How can an antibody hold a surface crowded with lysines and arginines? Charged and polar groups give up water when they are covered, and a binder has to repay that cost through fit and chemistry. Here the surface belongs to the ribonuclease P protein component from Desulfobulbaceae, and the binder is an antibody Fv. The structures, and every verdict on whether a change helps, hurts or preserves binding, are computed rather than measured.

Target: MLRVTGEFQAVYKAGARYRGNGLTLIILANDLEYSRLGISVSRKVGNAVRRNRIKRLIRETFRLNRELFPHGADVVWAIRPDFNIDNLLDMKRCAAKALAMQSGRRHVSVRATKKNV

Starting Fv: VH: QVQLVQSGAEVKKPGSSVKVSCKASGYTSDDDLISWVRQAPGQGLEYLGIIMLLIEHTNYNEKFKGRVTITADKSTSTAYMELSSLRSEDTAVYYCARELYGYGEPGSEDLVWGQGTMVTVSS VL: DVVMTQSPLSLPVTLGQPASISCRSSQSLRKSIGNKLFYWFQQRPGQSPRRLIYKGSNRASGVPDRFSGSGSGTDFTLKISRVEAEDVGVYYCMQNLQGQDTFGQGTKLEIK

A model of the two together, with the target as the first chain:
């Protein structure tokens, strides 16, 4: 687990973003032989009970699906106010879709922006 | 093309506060980061703090902890930096800088700067 | 308390000649990660800063290929292969260490 403000900020500052429905994955390679998990849940999602349930769901999804994520990376799950996933299968699908779709969407978005005259 | 337009110059008395705005136009994303940096006359750049818009997560330079507050209003695409208990050494040009994120690839993001806001602290 | 030390602080250069600016960090972020959190900025006279190099060696959009960044650990270098008149300004290194963006003191590049 990421534990200190500096580790979170390094990932936020330098990590690659993979946007999904109600969540964003932010991933930065580290110098370790293993990956680390960071969890950031918007207070606007709900009360402490709700946020802790979401954190538990994320931990379990990450543990059971390590193959979806790069080896030796810090992976931050940023949970937005509009988050609405309550089970492992849908969480896995959301994460996998975000990771798979990002290259296509990013490529199109960057090209459109640069072509503006 | 994203532009950042900052509020106008301000003259303040010691002990007061200043709040500088930074409004974005053009395409932006809640995945963007907004940093605040200042530059005293004839001096180098000094970091104040950052906000991640996605979950409104902030982090501040420890030198300014307790005096600086960074906020954002997504409905108006405007970020704010407030500096309290002003001193003469706080006289500087204050810049916002917005890191624009693309999806899925490190190093594709652009960084856009505001024009700067001069804050003068004098009695 | 991370300190970023630039050398030289003043750099007069003849047009068309190479220029080199060094930056040393007082600490490194666990070895190889430091490059991913290291940046170079240019500030032309009377303008806002702009990012030249991000994550150690990547040129920002619109930056000419005569600019290059290199280095690792605590020692980093910005090189300009052939200085042009438009390159006049102040150059800053910056590193995110311990969650804090820290700038060097600046290197003023001038044409002789």
């Amino acid at each position: 687990m990421l534990r200190v403000t500096g580790e979170f900020q390094a990932v936020y500052k330098a990590g690659a973003r993979y946007r999904g429905n109600g969540l964003t994955l932010i991933i930065l390679a580290n110098d370790l032989e293993y990956s680390r998990l960071g969890i950031s849940v918007s207070r606007k999602v709900g009360n402490a009970v709700r946020r802790n349930r979401i954190k538990r769901l994320i931990r379990e999804t990450f543990r059971l699906n390590r193959e979806l994520f790069p080896h030796g990376a810090d992976v931050v799950w940023a949970i937005r106010p509009d988050f609405n996933i309550d089970n492992l299968l849908d969480m896995k699908r959301c994460a996998a879709k975000a990771l798979a779709m990002q290259s296509g969407r990013r490529h199109v978005s960057v090209r459109a922006t640069k072509k503006n005259v | 093309q994203v532009q950042l337009v900052q509020s106008g110059a301000e003259v303040k008395k010691p002990g007061s506060s200043v709040k500088v705005s930074c409004k974005a136009s053009g395409y932006t994303s809640d995945d963007d980061l907004i940093s605040w940096v200042r530059q005293a006359p004839g001096q180098g750049l000094e970091y104040l703090g950052i906000i991640m818009l996605l979950i409104e997560h902030t982090n501040y330079n420890e030198k300014f902890k307790g005096r600086v507050t960074i906020t954002a209003d997504k409905s108006t695409s405007t970020a704010y930096m407030e500096l309290s208990s002003l001193r003469s050494e706080d006289t500087a040009v204050y810049y916002c800088a917005r890191e624009l994120y693309g999806y899925g690839e490190p190093g594709s993001e652009d960084l856009v700067w505001g024009q700067g806001t001069m804050v003068t602290v004098s009695s | 308390d991370v300190v970023m030390t630039q050398s030289p602080l003043s750099l007069p250069v003849t047009l068309g000649q190479p220029a080199s600016i060094s930056c040393r960090s007082s600490q490194s972020l666990r070895k190889s990660i430091g490059n991913k959190l290291f940046y170079w900025f240019q500030q032309r006279p009377g303008q806002s800063p702009r990012r030249l190099i991000y994550k150690g060696s990547n040129r920002a959009s619109g930056v000419p290929d005569r600019f290059s960044g290199s280095g690792s650990g605590t020692d980093f270098t910005l090189k300009i292969s052939r200085v042009e008149a438009e390159d006049v300004g102040v150059y800053y290194c910056m590193q995110n260490l311990q969650g804090q963006d820290t700038f060097g003191q600046g290197t003023k590049l001038e044409i002789k």

Numbering runs sequentially along each chain. Binder residues carry VH or VL, and all others are the target's. Each variant is made from the baseline, the best design so far, and compared with it.

Carrying VH Y101->N + VH E109->T, the binder roughly matches the baseline in predicted binding. Asparagine still rests against R17 but lacks the tyrosine's hydrogen bonds to the backbone of Y12 and K13. VH 109 has no lasting partner either way. New contacts in a shifted pose may compensate, and the baseline stays.

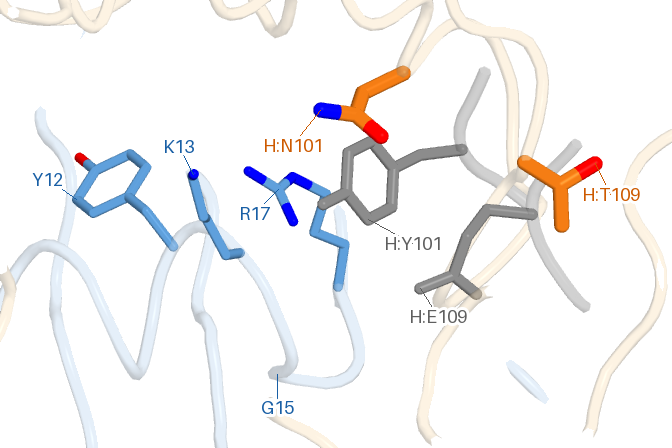
VH Y101->N + VH E109->T near target Y12, K13 and R17, with old side chains gray, new ones orange and target residues blue. Throughout, dashed lines are the polar contacts of just the one model drawn; a bond that most other predictions lack is treated as absent in the text.

VH Y101->R + VH Y103->N hardly moves predicted binding and is set aside. Arginine preserves the bonds to the Y12 and K13 backbone, though it brings positive charge close to R17. Asparagine gives up the ring's contact with R19. Neither tyrosine appears essential here.

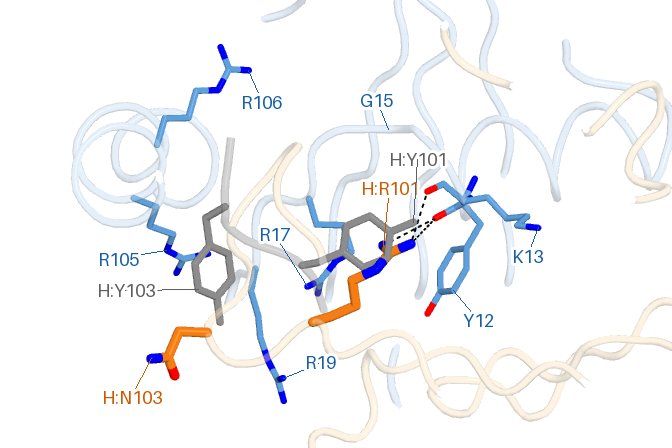
VH Y101->R + VH Y103->N near target Y12, K13, R17 and R19.

With VH G104->S, the modelled interaction is about as strong as the baseline's. Glycine only grazes R17, Q102 and R106, and serine finds no steady partner as the pose shifts. Glycine stays.

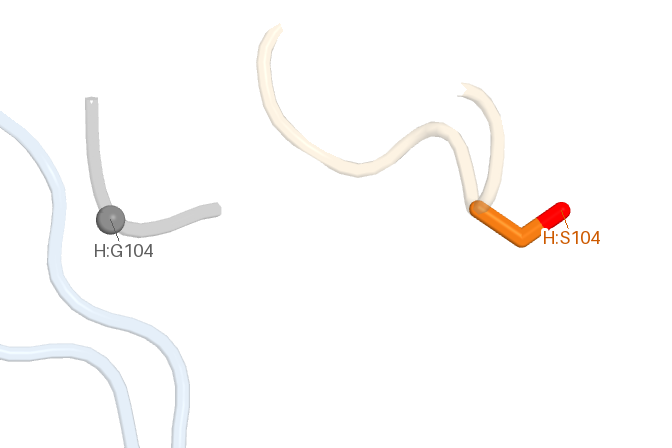
VH G104->S, with the old binder laid onto the new pose and no target residue near enough to draw.

The predicted grip of the VH S108->Q + VL L37->M variant is no tighter or looser than before. Methionine covers A10 as leucine does, a plausible exchange of similar nonpolar groups, while neither residue at VH 108 engages the target consistently. Extra polar contacts from CDR-L1 bring no net benefit, and neither change is kept.

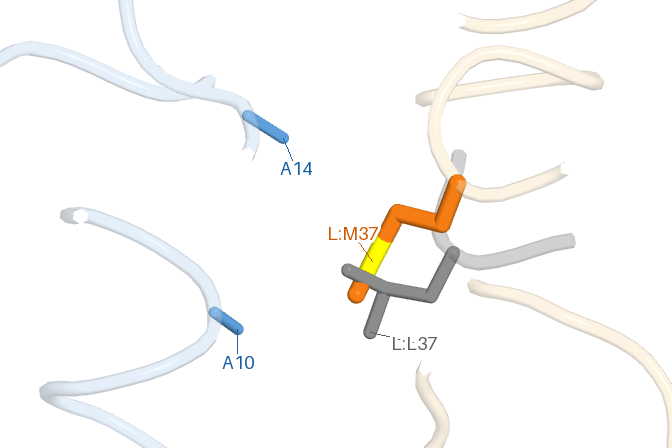
VL L37->M beside target A10 and A14.

The binder is changed by VL Y39->F + VL K55->R, and predicted binding weakens. In the baseline, VL Y39 brushes K13 and VL K55 hydrogen bonds to the backbone of A14. The variant cannot be placed reliably on the target, so contacts cannot explain the loss. Both changes are dropped.

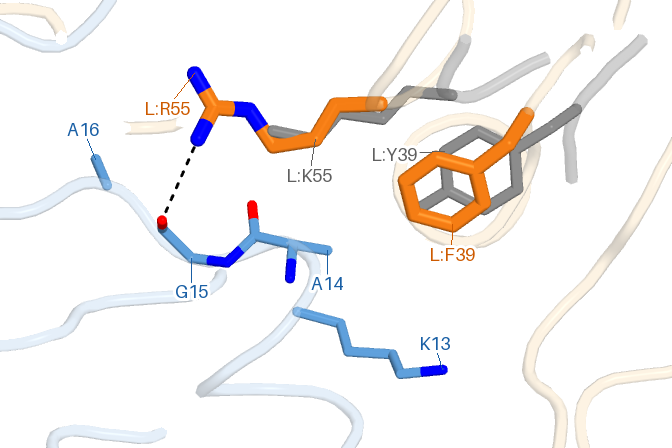
VL Y39->F + VL K55->R near target K13, A14, G15 and A16.

The binder with VH N59->S + VL N96->F outperforms the baseline in predicted binding. Serine retains a hydrogen bond to Q9. Where VL N96 hardly reaches Q9, phenylalanine lies across Q9, A10 and K13 on the target helix. The pose shifts, VH E99 pairs with K13, and VL K55 leaves A14. Covering the helix's nonpolar atoms plausibly helps, though neither change is tested alone. Both enter the baseline.

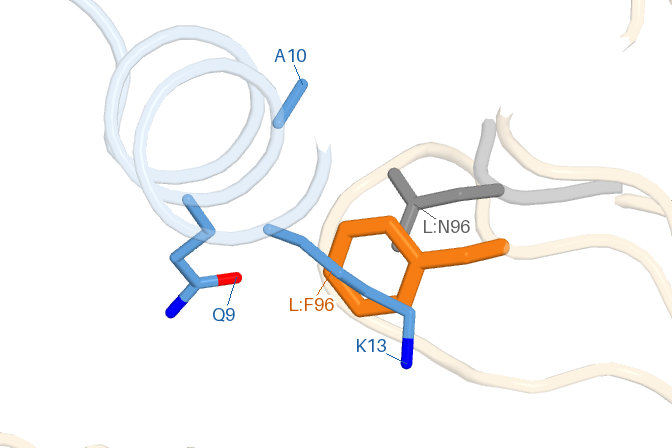
VL N96->F beside target Q9, A10 and K13.

VL S32->F + VL D101->Y greatly improves predicted binding. Phenylalanine trades serine's hydrogen bonds for packing along A29, N30 and D31. Tyrosine replaces a salt bridge to K13 with a hydrogen bond and packing, which may suit both the charged tip and the hydrocarbon stem of lysine. In the shifted pose, VH D30 also pairs with R80. The gain belongs to the pair, and both are carried forward.

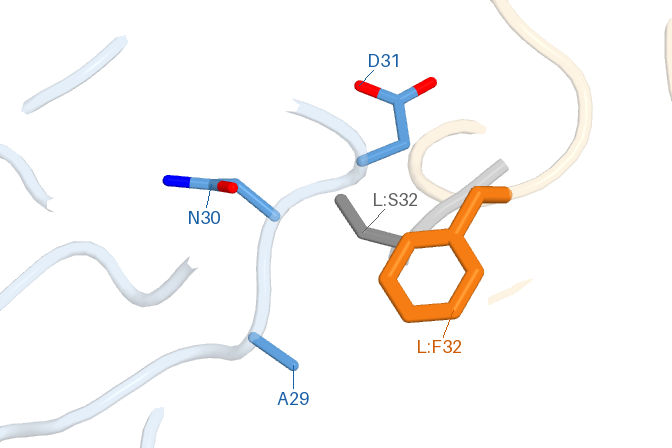
VL S32->F beside target A29, N30 and D31.

Carrying VL F32->S + VL F96->Y, the binder forms a far weaker modelled interaction. Serine recovers hydrogen bonds to A29 and D31. Tyrosine bonds to Q9 but loses the phenylalanine's contact with K13, and VL Y39 also stops packing there. Uncovering that lysine may be costly, but this variant cannot separate the changes. The baseline stands.

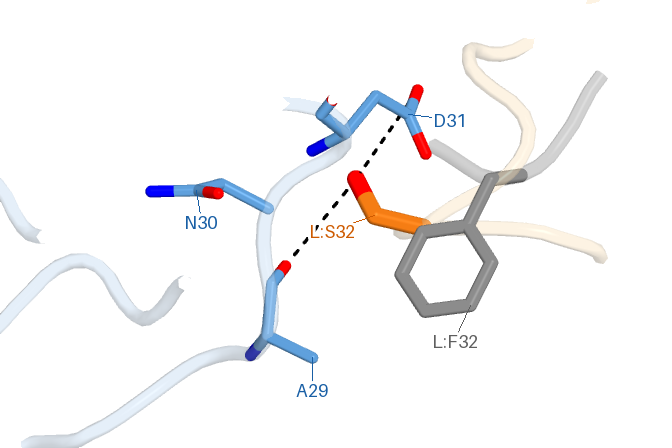
VL F32->S beside target A29, N30 and D31.

The grip of the VH L33->Y + VL F96->W variant is predicted to be looser than before. Tyrosine keeps leucine's packing against Y12 and K13 and adds hydrogen bonds to R17 and the Y12 backbone. Tryptophan holds K13 but loses Q9. The larger side chains may fit the helix less well, as the shifted pose suggests. Neither is kept.

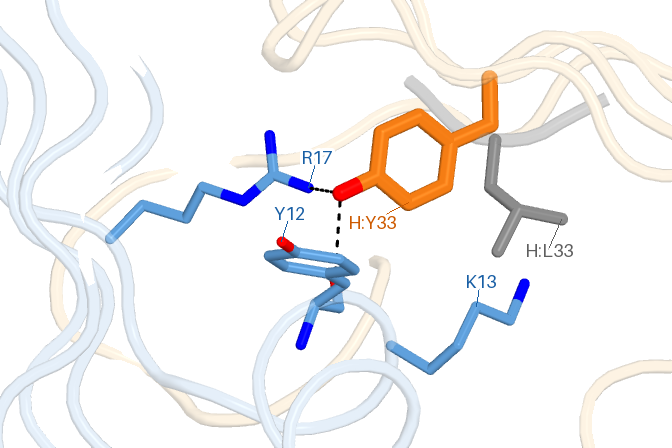
VH L33->Y beside target Y12, K13 and R17.

The changes VL F32->H + VL Q98->H have little net effect on computed binding. VL H32 still lies against N30 and D31, though no longer A29, and VL 98 only skims G6 and Q9 before and after. These sites seem tolerant, and the baseline is unchanged.

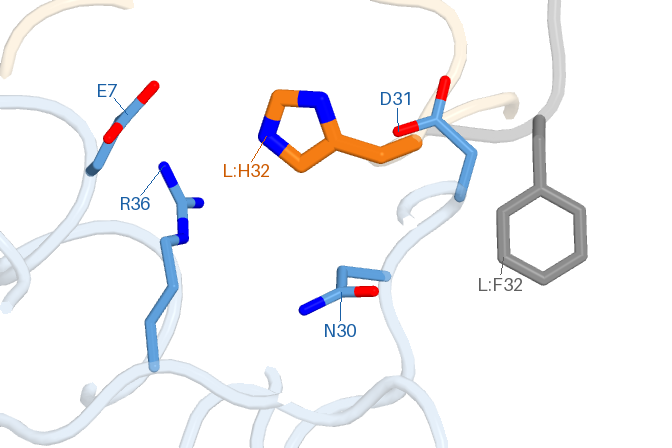
VL F32->H near target E7, N30, D31 and R36, with the old binder laid onto the new pose.

Carrying VH M52->Y, the binder underperforms the baseline in predicted binding. Both side chains contact Q9 and Y12, but Y12 loses its hydrogen bonds with the backbone of VH D31, VH D32 and VH L53. A rigid ring may settle against the helix less easily than flexible methionine, which is retained.

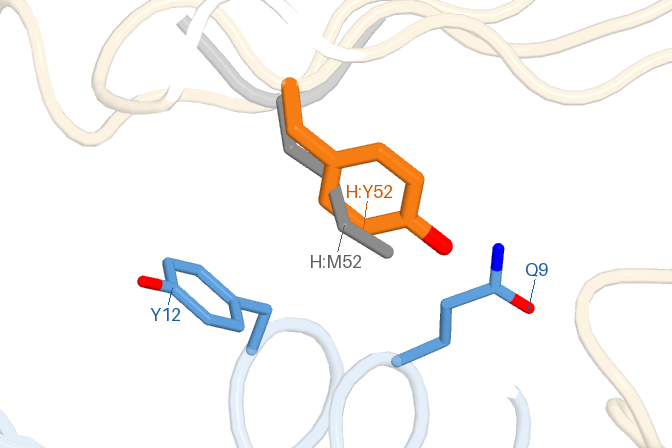
VH M52->Y beside target Q9 and Y12.

VH Y103->D + VL F32->S leaves predicted binding about where it is, and is not adopted. Aspartate exchanges the ring's packing around R19 for a salt bridge to it, while serine makes only glancing contact with the A29 to D31 stretch. Since serine is tolerated here, VL F96->Y is the likelier cause of the earlier large loss, unless the aspartate is masking a cost.

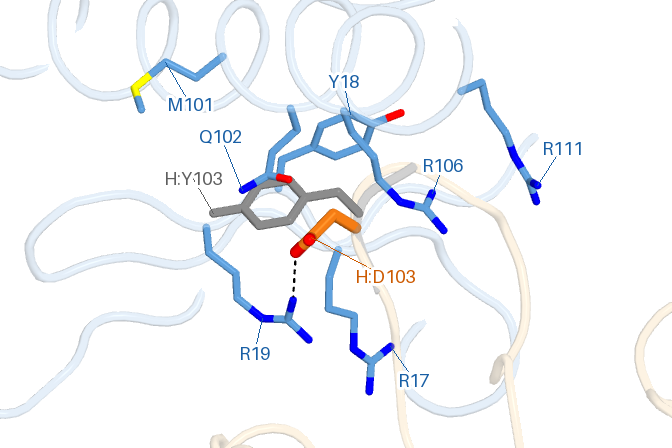
VH Y103->D near target Y18, R19, M101 and R106.

With VL L37->R, the modelled interaction is far weaker than the baseline's. Leucine sits against A10, whereas the arginine variant has no trustworthy pose to inspect. One reasonable inference is that a long cation suits neither this small nonpolar patch nor nearby K13. Leucine stays.

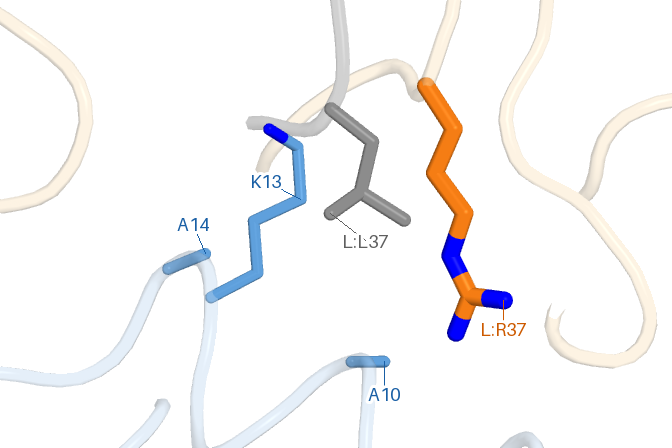
VL L37->R near target A10, K13 and A14.

The VH G104->Y variant's predicted grip is much looser than before. In the current baseline, glycine makes a backbone-to-backbone hydrogen bond with R17. Tyrosine instead meets R111 and K115 in a shifted pose. Serine is tolerated on the earlier baseline, so bulk may be what disrupts this close approach. The change is dropped.

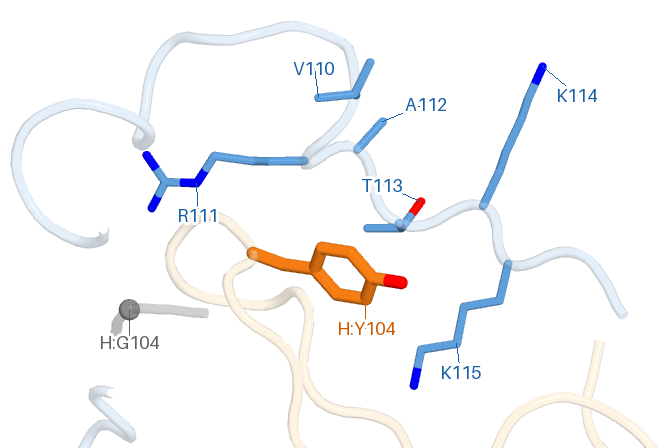
VH G104->Y near target V110 through K115, with the old binder laid onto the new pose.

The binder is changed by VH P106->D + VL Y101->P, and a large predicted impairment follows. VH 106 has no stable contact in either form, while proline at VL 101 gives up both the hydrogen bond and the packing with K13. That loss is a plausible cause, although removing or adding a proline can also reshape a loop. Neither change is kept.

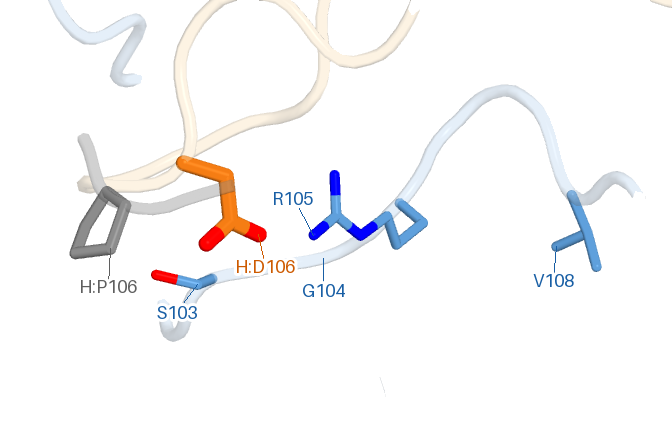
VH P106->D near target S103, G104, R105 and V108.

The binder with VH M52->K + VH E109->S falls far short of the baseline in predicted binding. Lysine keeps methionine's contact with Y12 but loses Q9, and serine gives up a faint contact with A14. Both changes make the binder more positive against a basic target, which may explain the loss. Neither is kept.

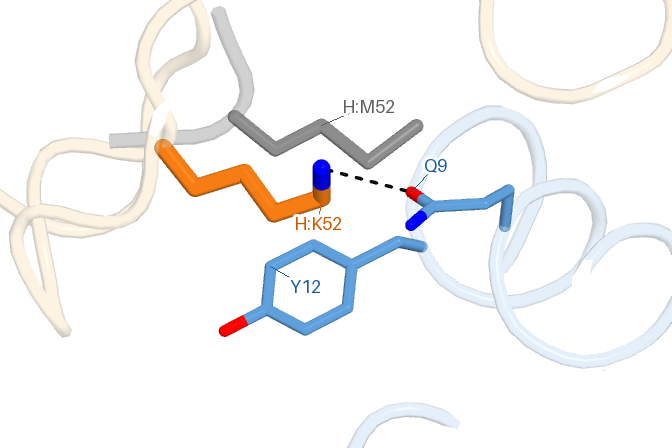
VH M52->K beside target Q9 and Y12.

VH L33->D improves predicted binding and enters the baseline. Leucine simply rests against Y12 and K13. Aspartate still touches Y12, hydrogen bonds to it and forms a salt bridge with K13, which probably repays its loss of water. The pose shifts, and VH E56 engages S42 and R43. The VH backbone bonds to Y12 disappear, as they do with VH M52->Y, so their loss alone need not weaken a design.

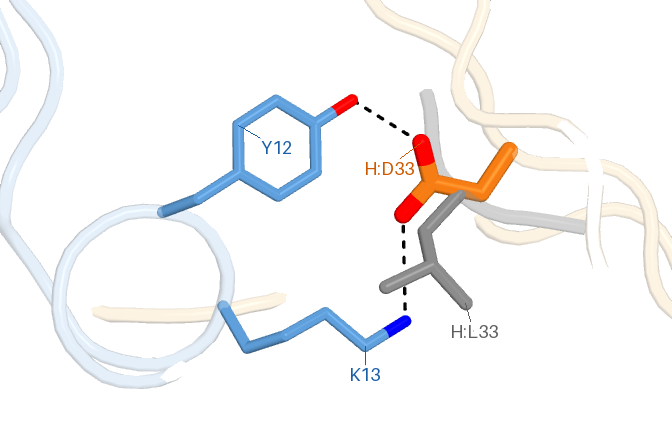
VH L33->D beside target Y12 and K13.

The best design overall combines VH L33->D + VH N59->S + VL S32->F + VL N96->F + VL D101->Y, and is predicted to bind far better than the start, with a confidently modelled interface.

Final Fv: VH: QVQLVQSGAEVKKPGSSVKVSCKASGYTSDDDDISWVRQAPGQGLEYLGIIMLLIEHTSYNEKFKGRVTITADKSTSTAYMELSSLRSEDTAVYYCARELYGYGEPGSEDLVWGQGTMVTVSS VL: DVVMTQSPLSLPVTLGQPASISCRSSQSLRKFIGNKLFYWFQQRPGQSPRRLIYKGSNRASGVPDRFSGSGSGTDFTLKISRVEAEDVGVYYCMQFLQGQYTFGQGTKLEIK

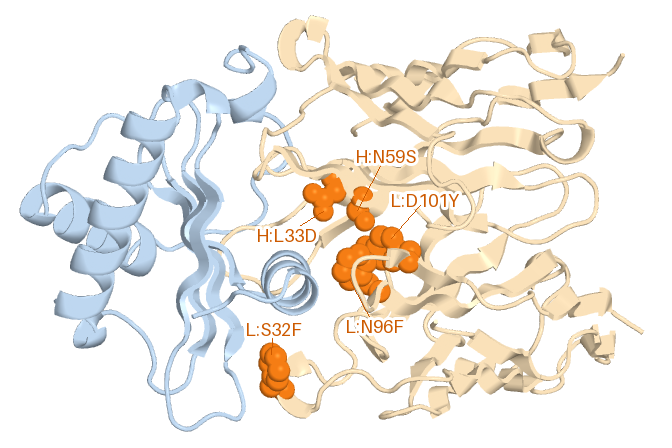
The whole final complex, with the target pale blue, the binder pale orange and side chains that differ from the start as orange spheres.

The predictions favor a binder that surrounds Q9, A10, Y12 and K13 on the target helix. K13 takes acidic partners at VH 33 and VH 99, with aromatic cover from phenylalanine at VL 96 and tyrosine at VL 101. Aliphatic side chains suit the neighboring sites: methionine at VH 52, and leucine or methionine at VL 37. VH 104 is best kept small, while VH 101, VH 103 and VL 32 appear more forgiving. The predictions disfavor arginine at VL 37 and tyrosine at VH 52 or VH 104. Less certainly, because they come in paired changes, they also disfavor lysine at VH 52, larger rings at VH 33 and VL 96, and proline at VL 101.